Designing an antibody Fv against an IS3 family transposase

The target is an IS3 family transposase from Actinomycetes, possibly a single domain of it (residues unprefixed): MTSRFRFISTHRATFGVKRLCRILAVSRSGFHRWTAGEPARWARAADEDALAGQITQVHADSGGTYGSPRVTVELRAQGLRINRKRVERIMRQRDLVGSARHPLLVSESPVSPEMDD

The starting Fv and first template (heavy chain H:, light chain L:, each numbered sequentially): VH: DVQLQESGPSLVKPSQTLSLTCSVTGDSISRGYWSWIRKFPGNRLEYMGFVSTRGLTRYNPSLKSRISITRDTSKNQYYLDLNSVTTEDTATYYCANSQLSYWGQGTLVTVSA VL: DIVLTQSPATLSVTPGNSVSLSCRASQSISYALHWYQQKSHESPRLLIKYARKSMSGIPSRFSGSGSGTDFTLSINSVETEDFGMYFCQQSYRLPYTFGGGTKLEIK

A model of the two together, with the target as the first chain:
């Protein structure tokens, strides 16, 4: 349902809402109700991407070794009120513990003064 | 208020190491993570990697064994080393903050015999 | 890697007219799509963050739309200072990737 509404929203200037709703077998009233929810969906998604940036920073600082429980503890220590399941979902969605990040791909600076953790 | 500036040689011979410095003012490189990006002839941009708050790094897998990003927090500088360069590494190199909202001016590095 | 495909490659426009630039992602990236302008001999300038949020100091004629896989940068009433390259960039997964760019030429 949501993917059909996104398609309609993307192509409405070219094909028209009525025709696209008919072709995709969704109601026009359902589409307009979904469209009215767009500002809230954007705000949530923007907040999640910003949070994903903070998670990326904490995860990189662990050398890629922190799972969602330890990332969550660190974020809470920084003052965030955050649910561990939300952190886990974002880390999974963004491949922060999977194929995009591997300990062997992280190199430590040989001349860096980073020993102050 | 954050400013970044790249410096280093503009010409490097094949098989040598390309070495660049990013000087940062208006923020401490101990906060956040700091990136290198390059732009090839023909307008293709490539994210190269970053150095984190603790000085650990994460690299684009396409560069993994050739790239090294290091830093010196006392100078508020971070560095790019790219080993074993070829003419395919000719590009304009940029440093940038974690959000990619502040960029250096860019420095063209040509790899030529 | 997430591939971002920008179209058209070149767009010629008379000042005062409006244009739309397309960026398509190879998979859903939610709203994690950002737009940059780069003029000759300058560094990229961030225009639009998270598909829709204009950065401070960006003229109101610039706006962004879209989510998921299809994104648009709109420029209403193009001005002569708007010509240059426009890039989209995704922050959904590492490594971050950029689109191939659209060249905006003043006709």
């Amino acid at each position: 349902m949501t993917s059909r509404f996104r398609f309609i929203s993307t192509h409405r200037a070219t094909f028209g809402v009525k025709r696209l709703c008919r072709i995709l077998a969704v109601s026009r009233s359902g589409f307009h109700r979904w469209t009215a929810g767009e500002p809230a969906r954007w705000a949530r998604a923007a907040d999640e991407d910003a949070l994903a940036g903070q998670i990326t920073q904490v995860h990189a600082d662990s050398g890629g070794t922190y799972g969602s429980p330890r990332v969550t503890v660190e974020l809470r220590a920084q003052g965030l009120r955050i649910n561990r399941k939300r952190v886990e979902r974002i880390m999974r969605q963004r491949d922060l513990v999977g194929s995009a990040r591997h300990p062997l791909l992280v190199s430590e600076s040989p001349v860096s003064p980073e020993m102050d953790d | 208020d954050v400013q970044l500036q790249e410096s280093g040689p503009s010409l490097v011979k094949p098989s040598q190491t390309l070495s660049l410095t990013c000087s940062v003012t208006g923020d401490s490189i101990s906060r956040g993570y700091w990136s290198w990006i390059r732009k090839f002839p023909g307008n293709r941009l490539e994210y190269m990697g970053f150095v984190s708050t603790r000085g650990l790094t994460r690299y684009n897998p396409s560069l993994k064994s050739r790239i090294s990003i290091t830093r010196d927090t006392s100078k508020n500088q971070y560095y790019l080393d790219l080993n074993s360069v070829t003419t395919e590494d000719t590009a304009t190199y940029y440093c940038a903050n974690s959000q990619l909202s502040y960029w250096g001016q860019g420095t063209l590095v040509t790899v030529s015999a | 890697d997430i591939v971002l495909t920008q179209s058209p490659a070149t767009l010629s426009v008379t000042p005062g007219n409006s244009v739309s630039l397309s960026c398509r992602a190879s998979q859903s990236i939610s709203y994690a799509l950002h737009w940059y302008q780069q003029k000759s001999h300058e560094s990229p300038r961030l225009l639009i963050k998270y598909a829709r949020k204009s950065m401070s100091g960006i003229p109101s004629r610039f706006s962004g739309s879209g989510s998921g896989t299809d994104f648009t940068l709109s420029i209403n009433s193009v001005e002569t200072e708007d010509f240059g390259m426009y890039f989209c960039q995704q922050s959904y997964r590492l490594p971050y990737t950029f689109g191939g760019g659209t060249k905006l030429e003043i006709k």

All structures here are models, so every effect on binding is a prediction rather than a measurement.

1. What does H:Ser52Arg do in CDR-H2, where the serine hydrogen-bonds to Asp61? Result: Predicted binding is weaker, and the variant cannot be placed reliably. Arginine complements the acid's charge, but is probably too long for a spot that a short hydroxyl fills.

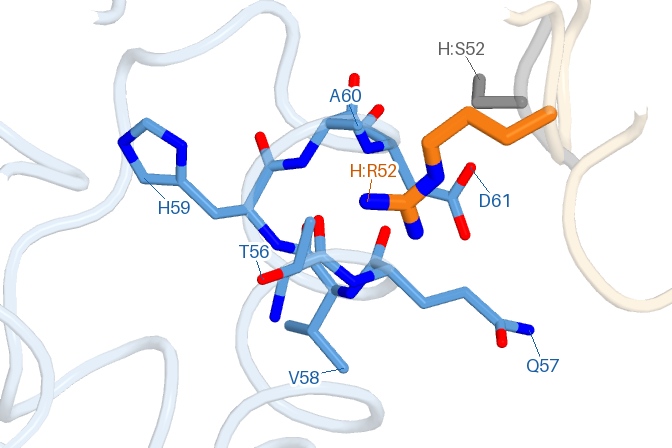
H:Ser52Arg near Asp61, overlaid on the template's pose, with the old side chain gray, the new one orange and target residues blue. Each close-up shows one of several predicted models, with close polar atoms joined by dashes; only those that persist from model to model count as bonds in the text.

2. In CDR-L3, L:Tyr92 rests against Arg94, so how does L:Tyr92Val fare? Result: The swap is predicted to diminish binding greatly, leaving no trustworthy pose. Valine likely lacks the reach and flat face that let a ring lie along an arginine.

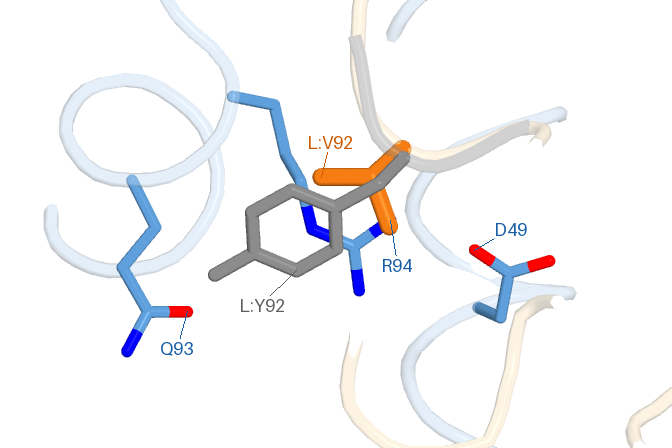
L:Tyr92Val near Arg94, overlaid on the template's pose.

3. H:Thr53 hydrogen-bonds to Gln57, H:Arg54 lies against Asp61, and both make backbone hydrogen bonds to Asp61. What follows from H:Thr53Asp with H:Arg54Tyr? Result: The pair is computed to be strongly unfavorable, and its placement is uncertain. Adding a negative charge and removing a positive one beside Asp61 plausibly causes repulsion.

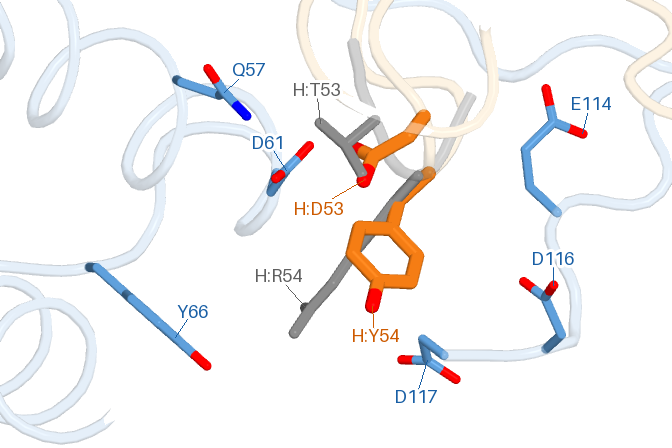
H:Thr53Asp and H:Arg54Tyr near Gln57 and Asp61, overlaid on the template's pose.

4. What about H:Phe50Tyr with L:Tyr50Trp? The phenylalanine covers Ala60, while the CDR-L2 tyrosine contacts Trp42, Ala46 and Asp49. Result: Predicted binding is about the same, and the template stays. H:Tyr50 only grazes the target, while L:Trp50 keeps a backbone hydrogen bond to Trp42 and meets Ala46, Asp49 and Ala50. As the pose shifts, gains such as H:Arg58 on Ala60 may offset lost hydrogen bonds from H:Thr53 and H:Arg54.

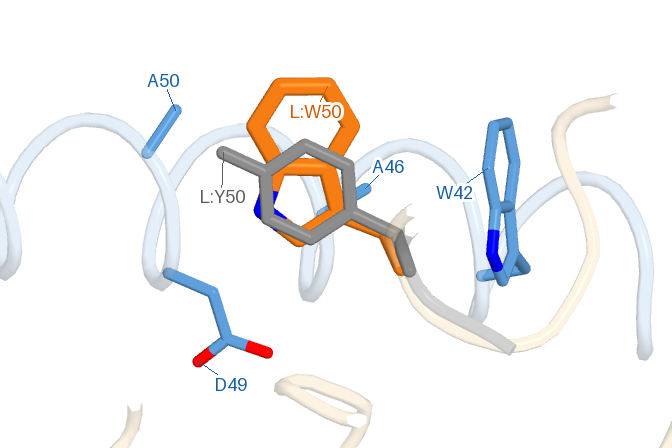
L:Tyr50Trp with Trp42, Ala46, Asp49 and Ala50.

5. H:Thr53 bonds to Gln57 and Asp61; L:Arg93 bonds to Gln93's backbone, touches Arg94 and forms a salt bridge with Asp95. What happens with H:Thr53Lys and L:Arg93Tyr? Result: The pair is computed to be neutral and is not kept. The lysine retains only the backbone bond to Asp61, and the tyrosine only the Arg94 contact. The salt bridge seems dispensable, unless the lysine compensates.

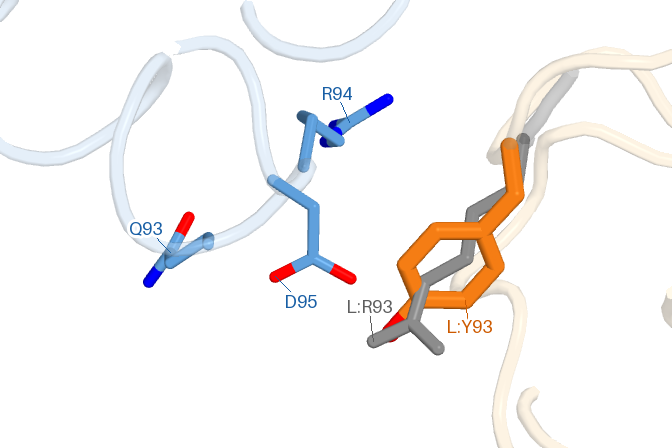
L:Arg93Tyr with Gln93, Arg94 and Asp95.

6. H:Leu56 leans on Asp61, and L:Arg93 engages Gln93, Arg94 and Asp95. How does H:Leu56Phe with L:Arg93Leu compare? Result: Predicted binding is stronger, making this the template. In a shifted pose, the ring covers both Asp61 and Gly63, while leucine sits against Arg94 and Asp95 without polar bonds. Broader packing or less like charge beside Arg94 could help, but neither swap is isolated.

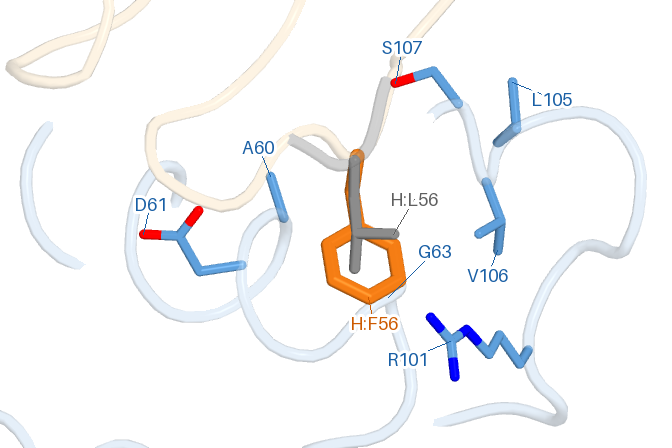
H:Leu56Phe with Ala60, Asp61 and Gly63.

7. What comes of H:Arg54Ile with L:Tyr31Glu? The arginine contacts Asp61; the CDR-L1 tyrosine hydrogen-bonds to Glu38 and lies along Trp42 and Ala45. Result: The swaps are predicted to diminish binding sharply, and no dependable pose emerges. One removes a positive charge near Asp61 and the other puts an acid near Glu38, so either could be responsible.

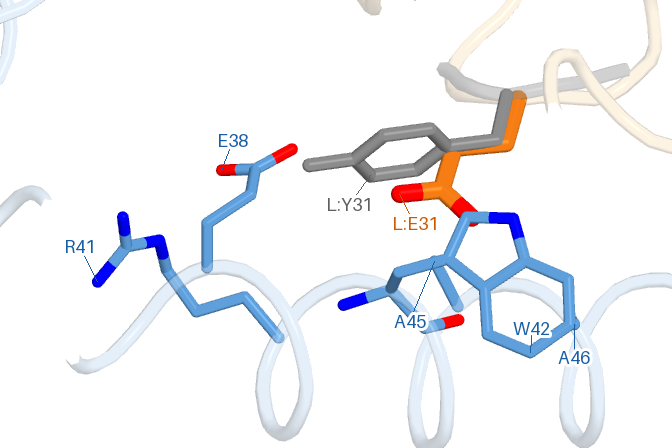
L:Tyr31Glu near Glu38, Trp42 and Ala45, overlaid on the template's pose.

8. With H:Arg54 against Asp61 and L:Leu93 against Arg94 and Asp95, what do H:Arg54Tyr and L:Leu93Phe bring? Result: Predicted binding is much weaker. The pose moves, yet both rings keep their predecessors' contacts, which therefore do not explain the drop. Losing arginine's charge is one possibility.

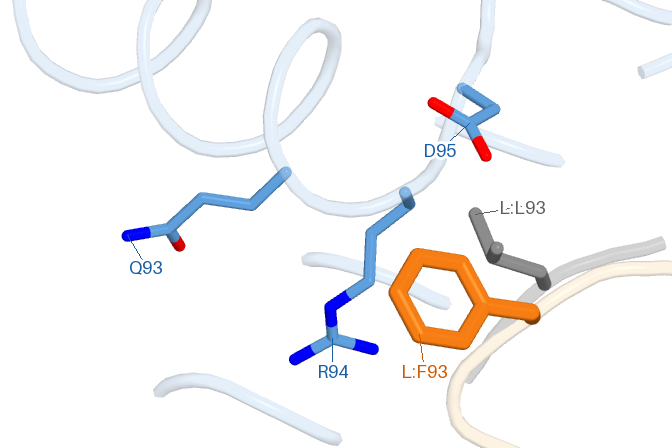
L:Leu93Phe with Gln93, Arg94 and Asp95.

9. H:Arg58 in CDR-H2 brushes His59, Ala60, Leu96 and Leu105, and L:Tyr92 rests on Arg94. What is the effect of H:Arg58Leu with L:Tyr92Ser? Result: This variant is computed to be highly unfavorable, with an unresolved pose. Given variant 2, losing the tyrosine ring may be explanation enough.

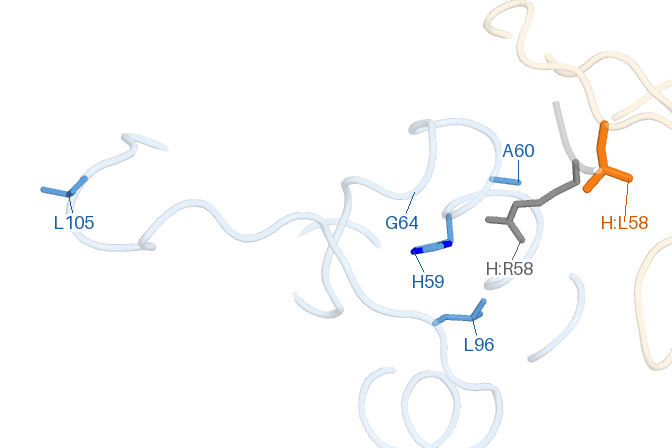
H:Arg58Leu with His59, Ala60, Leu96 and Leu105.

10. H:Thr53 now makes just its backbone bond to Asp61, and L:Ser30 in CDR-L1 skims Ala45. Where does H:Thr53Leu with L:Ser30Met lead? Result: Predicted binding is far weaker, and the model settles on no clear placement. Both small polar residues become larger and greasier, which may suit these sites poorly, though their effects cannot be separated.

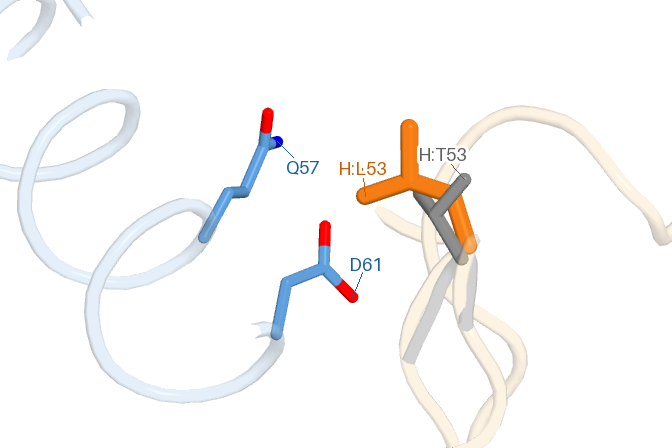
H:Thr53Leu near Gln57 and Asp61, overlaid on the template's pose.

11. L:Ser30 skims Ala45, while L:Met55 in CDR-L2 has no lasting target contact. What do L:Ser30Asp and L:Met55Glu do? Result: Together they are predicted to boost binding and are carried into the template. Neither acid gains a contact, but the pose shifts and L:Tyr31 reaches Arg41. Longer-range attraction to this arginine-rich target is conceivable; direct contacts explain little.

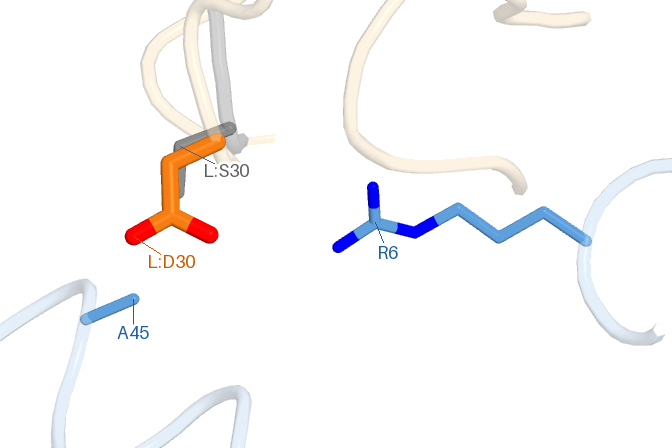
L:Ser30Asp with Arg6 and Ala45.

12. How does the interface respond to H:Ser52Thr with H:Arg58Ile? The serine bonds to Asp61, and the arginine only fringes the target near His59. Result: The combination is computed to be unfavorable. Threonine keeps the bond and isoleucine meets Ala60, but H:Phe50 leaves Ala60, H:Thr53 loses its Asp61 bond and L:Tyr31 leaves Arg41. The branched side chains may nudge the loop out of position.

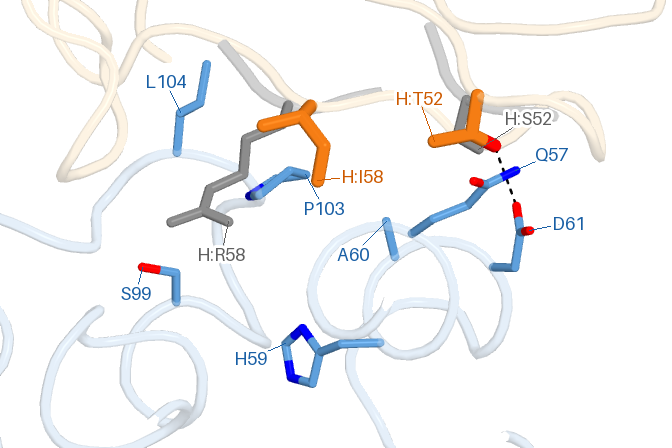
H:Ser52Thr and H:Arg58Ile with Gln57, His59, Ala60 and Asp61.

13. H:Tyr33 in CDR-H1 presses on Gln57, while L:Tyr31 bonds to Glu38 and contacts Arg41, Trp42 and Ala45. What about H:Tyr33Gln with L:Tyr31Trp? Result: Predicted binding is weaker. Both keep their packing partners, but tryptophan makes no Glu38 hydrogen bond. L:Arg52 also loses its Glu38 salt bridge, and L:Ser91 its bond to Asp49. These polar losses probably outweigh new packing of H:Thr53 on Gln57.

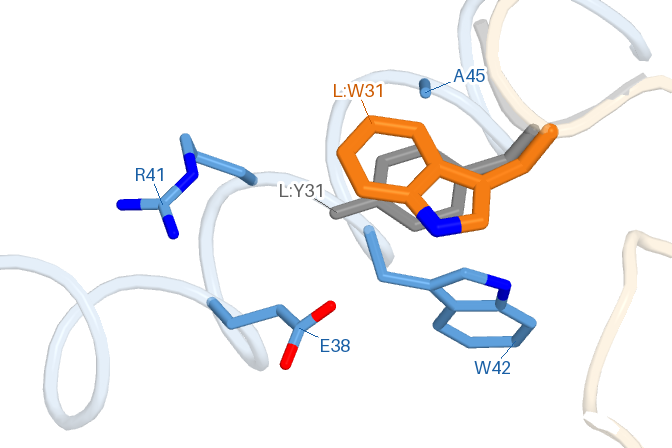
L:Tyr31Trp with Glu38, Arg41, Trp42 and Ala45.

14. L:Tyr92 and L:Leu93 both lie against Arg94, so what follows from L:Tyr92Leu with L:Leu93Trp? Result: The pair is predicted to diminish binding severely, and the pose is in doubt. A ring at the neighboring position apparently cannot stand in for the tyrosine, and tryptophan's bulk may add its own cost.

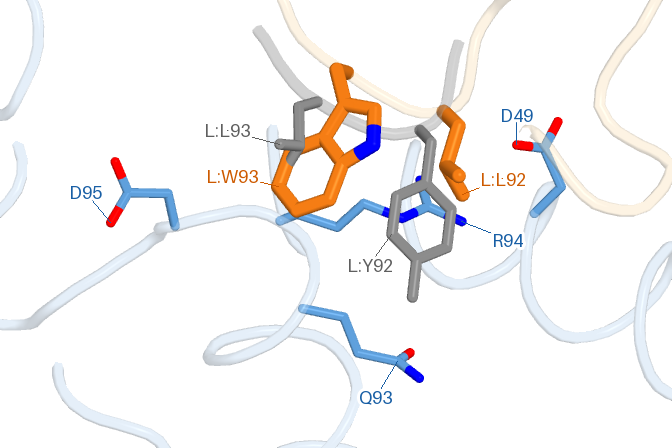
L:Tyr92Leu and L:Leu93Trp with Gln93, Arg94 and Asp95.

15. What happens when H:Ser52Lys and L:Tyr92Ser replace the hydroxyl bonded to Asp61 and the ring on Arg94? Result: Predicted binding is much weaker, with no credible pose. This fits variants 1 and 2, where a long cation at the first site and ring loss at the second were each predicted to hurt.

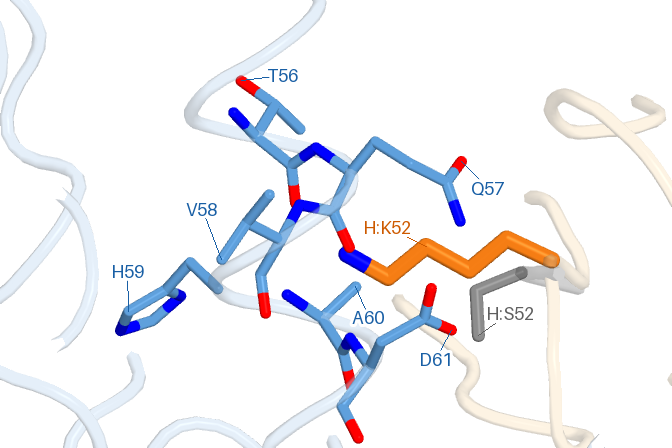
H:Ser52Lys near Asp61, overlaid on the template's pose.

16. H:Ser52 and H:Arg54 both hydrogen-bond to Asp61, the latter by a backbone bond. How do H:Ser52Gly and H:Arg54Leu fare? Result: They are computed to be very unfavorable. Glycine hardly reaches Asp61, and leucine touches it without bonding. H:Tyr33 leaves Gln57, although L:Leu93 regains Asp95. The acid is likely left short of polar partners.

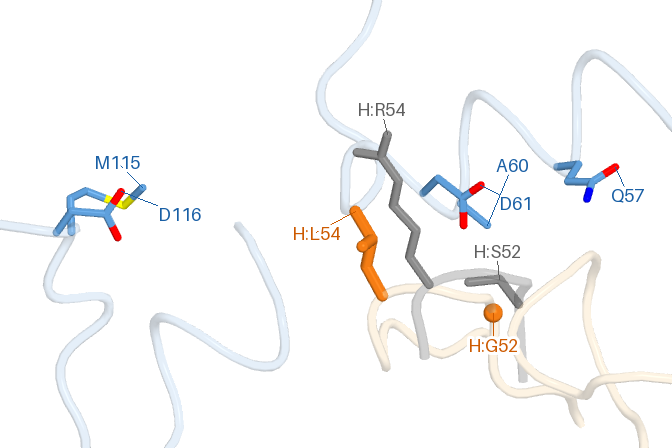
H:Ser52Gly and H:Arg54Leu with Gln57, Ala60 and Asp61.

17. L:Ala32 in CDR-L1 falls almost short of Asp49, so what does L:Ala32Val change? Result: The swap is predicted to boost binding and joins the template. Valine sits against Asp49 and, as the pose adjusts, H:Thr53 packs against Gln57 while L:Ser91 loses its Asp49 bond. The added methyl groups probably fill a small gap.

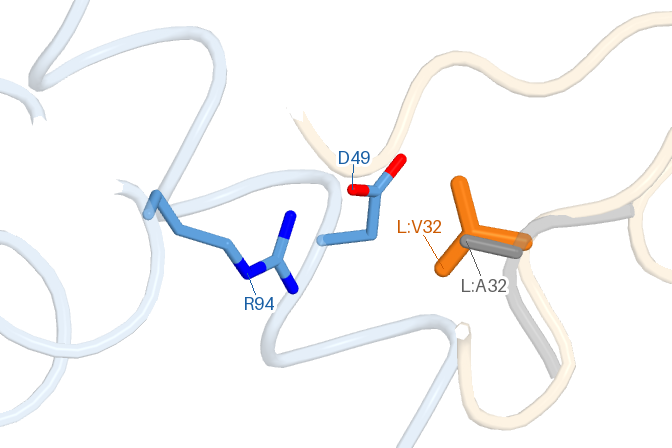
L:Ala32Val with Asp49 and Arg94.

18. H:Arg54 contacts Asp61, while L:Tyr50 both bonds to and lies against Trp42 and Asp49. What of H:Arg54Asn with L:Tyr50Asn? Result: Predicted binding is far weaker. H:Asn54 adds a bond to Asp61's backbone and L:Asn50 keeps both hydrogen bonds, but its packing on Asp49 goes, and H:Thr53 parts from Gln57. Hydrogen bonds seemingly cannot make up for the lost charge and ring surface.

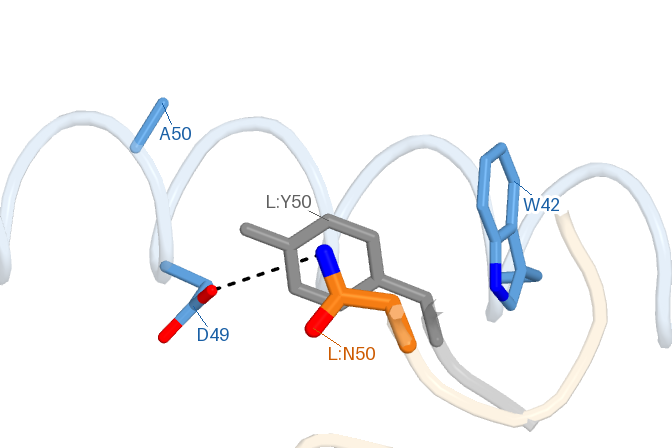
L:Tyr50Asn with Trp42, Asp49 and Ala50.

The best design is variant 17, carrying H:Leu56Phe, L:Ser30Asp, L:Ala32Val, L:Met55Glu and L:Arg93Leu. Its predicted binding is far stronger than the starting Fv's, and its modeled interface is moderately confident.

Final sequence: VH: DVQLQESGPSLVKPSQTLSLTCSVTGDSISRGYWSWIRKFPGNRLEYMGFVSTRGFTRYNPSLKSRISITRDTSKNQYYLDLNSVTTEDTATYYCANSQLSYWGQGTLVTVSA VL: DIVLTQSPATLSVTPGNSVSLSCRASQSIDYVLHWYQQKSHESPRLLIKYARKSESGIPSRFSGSGSGTDFTLSINSVETEDFGMYFCQQSYLLPYTFGGGTKLEIK

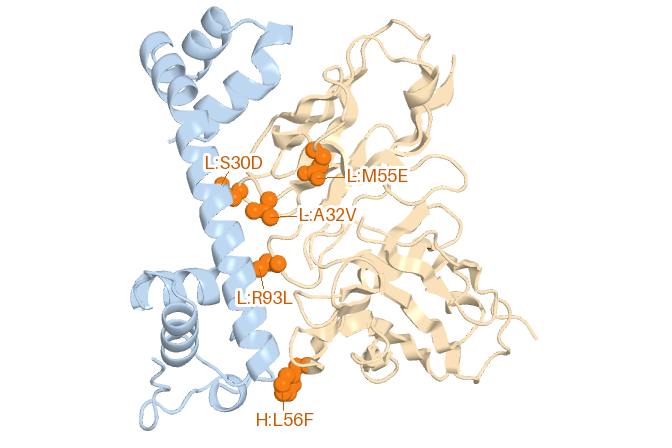
The final complex, with the target pale blue, the binder pale orange and side chains that differ from the start as orange spheres.

What does this target want from a binder? Around the helix bearing Gln57, Ala60 and Asp61, the predictions favor a small hydroxyl at H:52 and arginine at H:54, with H:Thr53 on Gln57 and the rings of H:Tyr33, H:Phe50 and H:Phe56 alongside. Every replacement of H:Arg54 is predicted to weaken binding greatly, though always with a second swap.

From Glu38 to Asp49, they favor tyrosine at L:31 for both packing and hydrogen bonding, an aromatic at L:50 and a compact hydrophobe at L:32. L:Arg52 pairs with Glu38, L:Lys53 rests on Trp42, and framework L:Ser67 bonds to Arg6. At Arg94 they favor tyrosine at L:92, with leucine sufficient at L:93. The peripheral acids at L:30 and L:55 are favored as a pair.

The predictions argue against long cations at H:52, losing the ring at L:92 and, less certainly, acids facing Glu38 or Asp61. Overall, they favor preserving these anchors while modestly extending the packing beside them.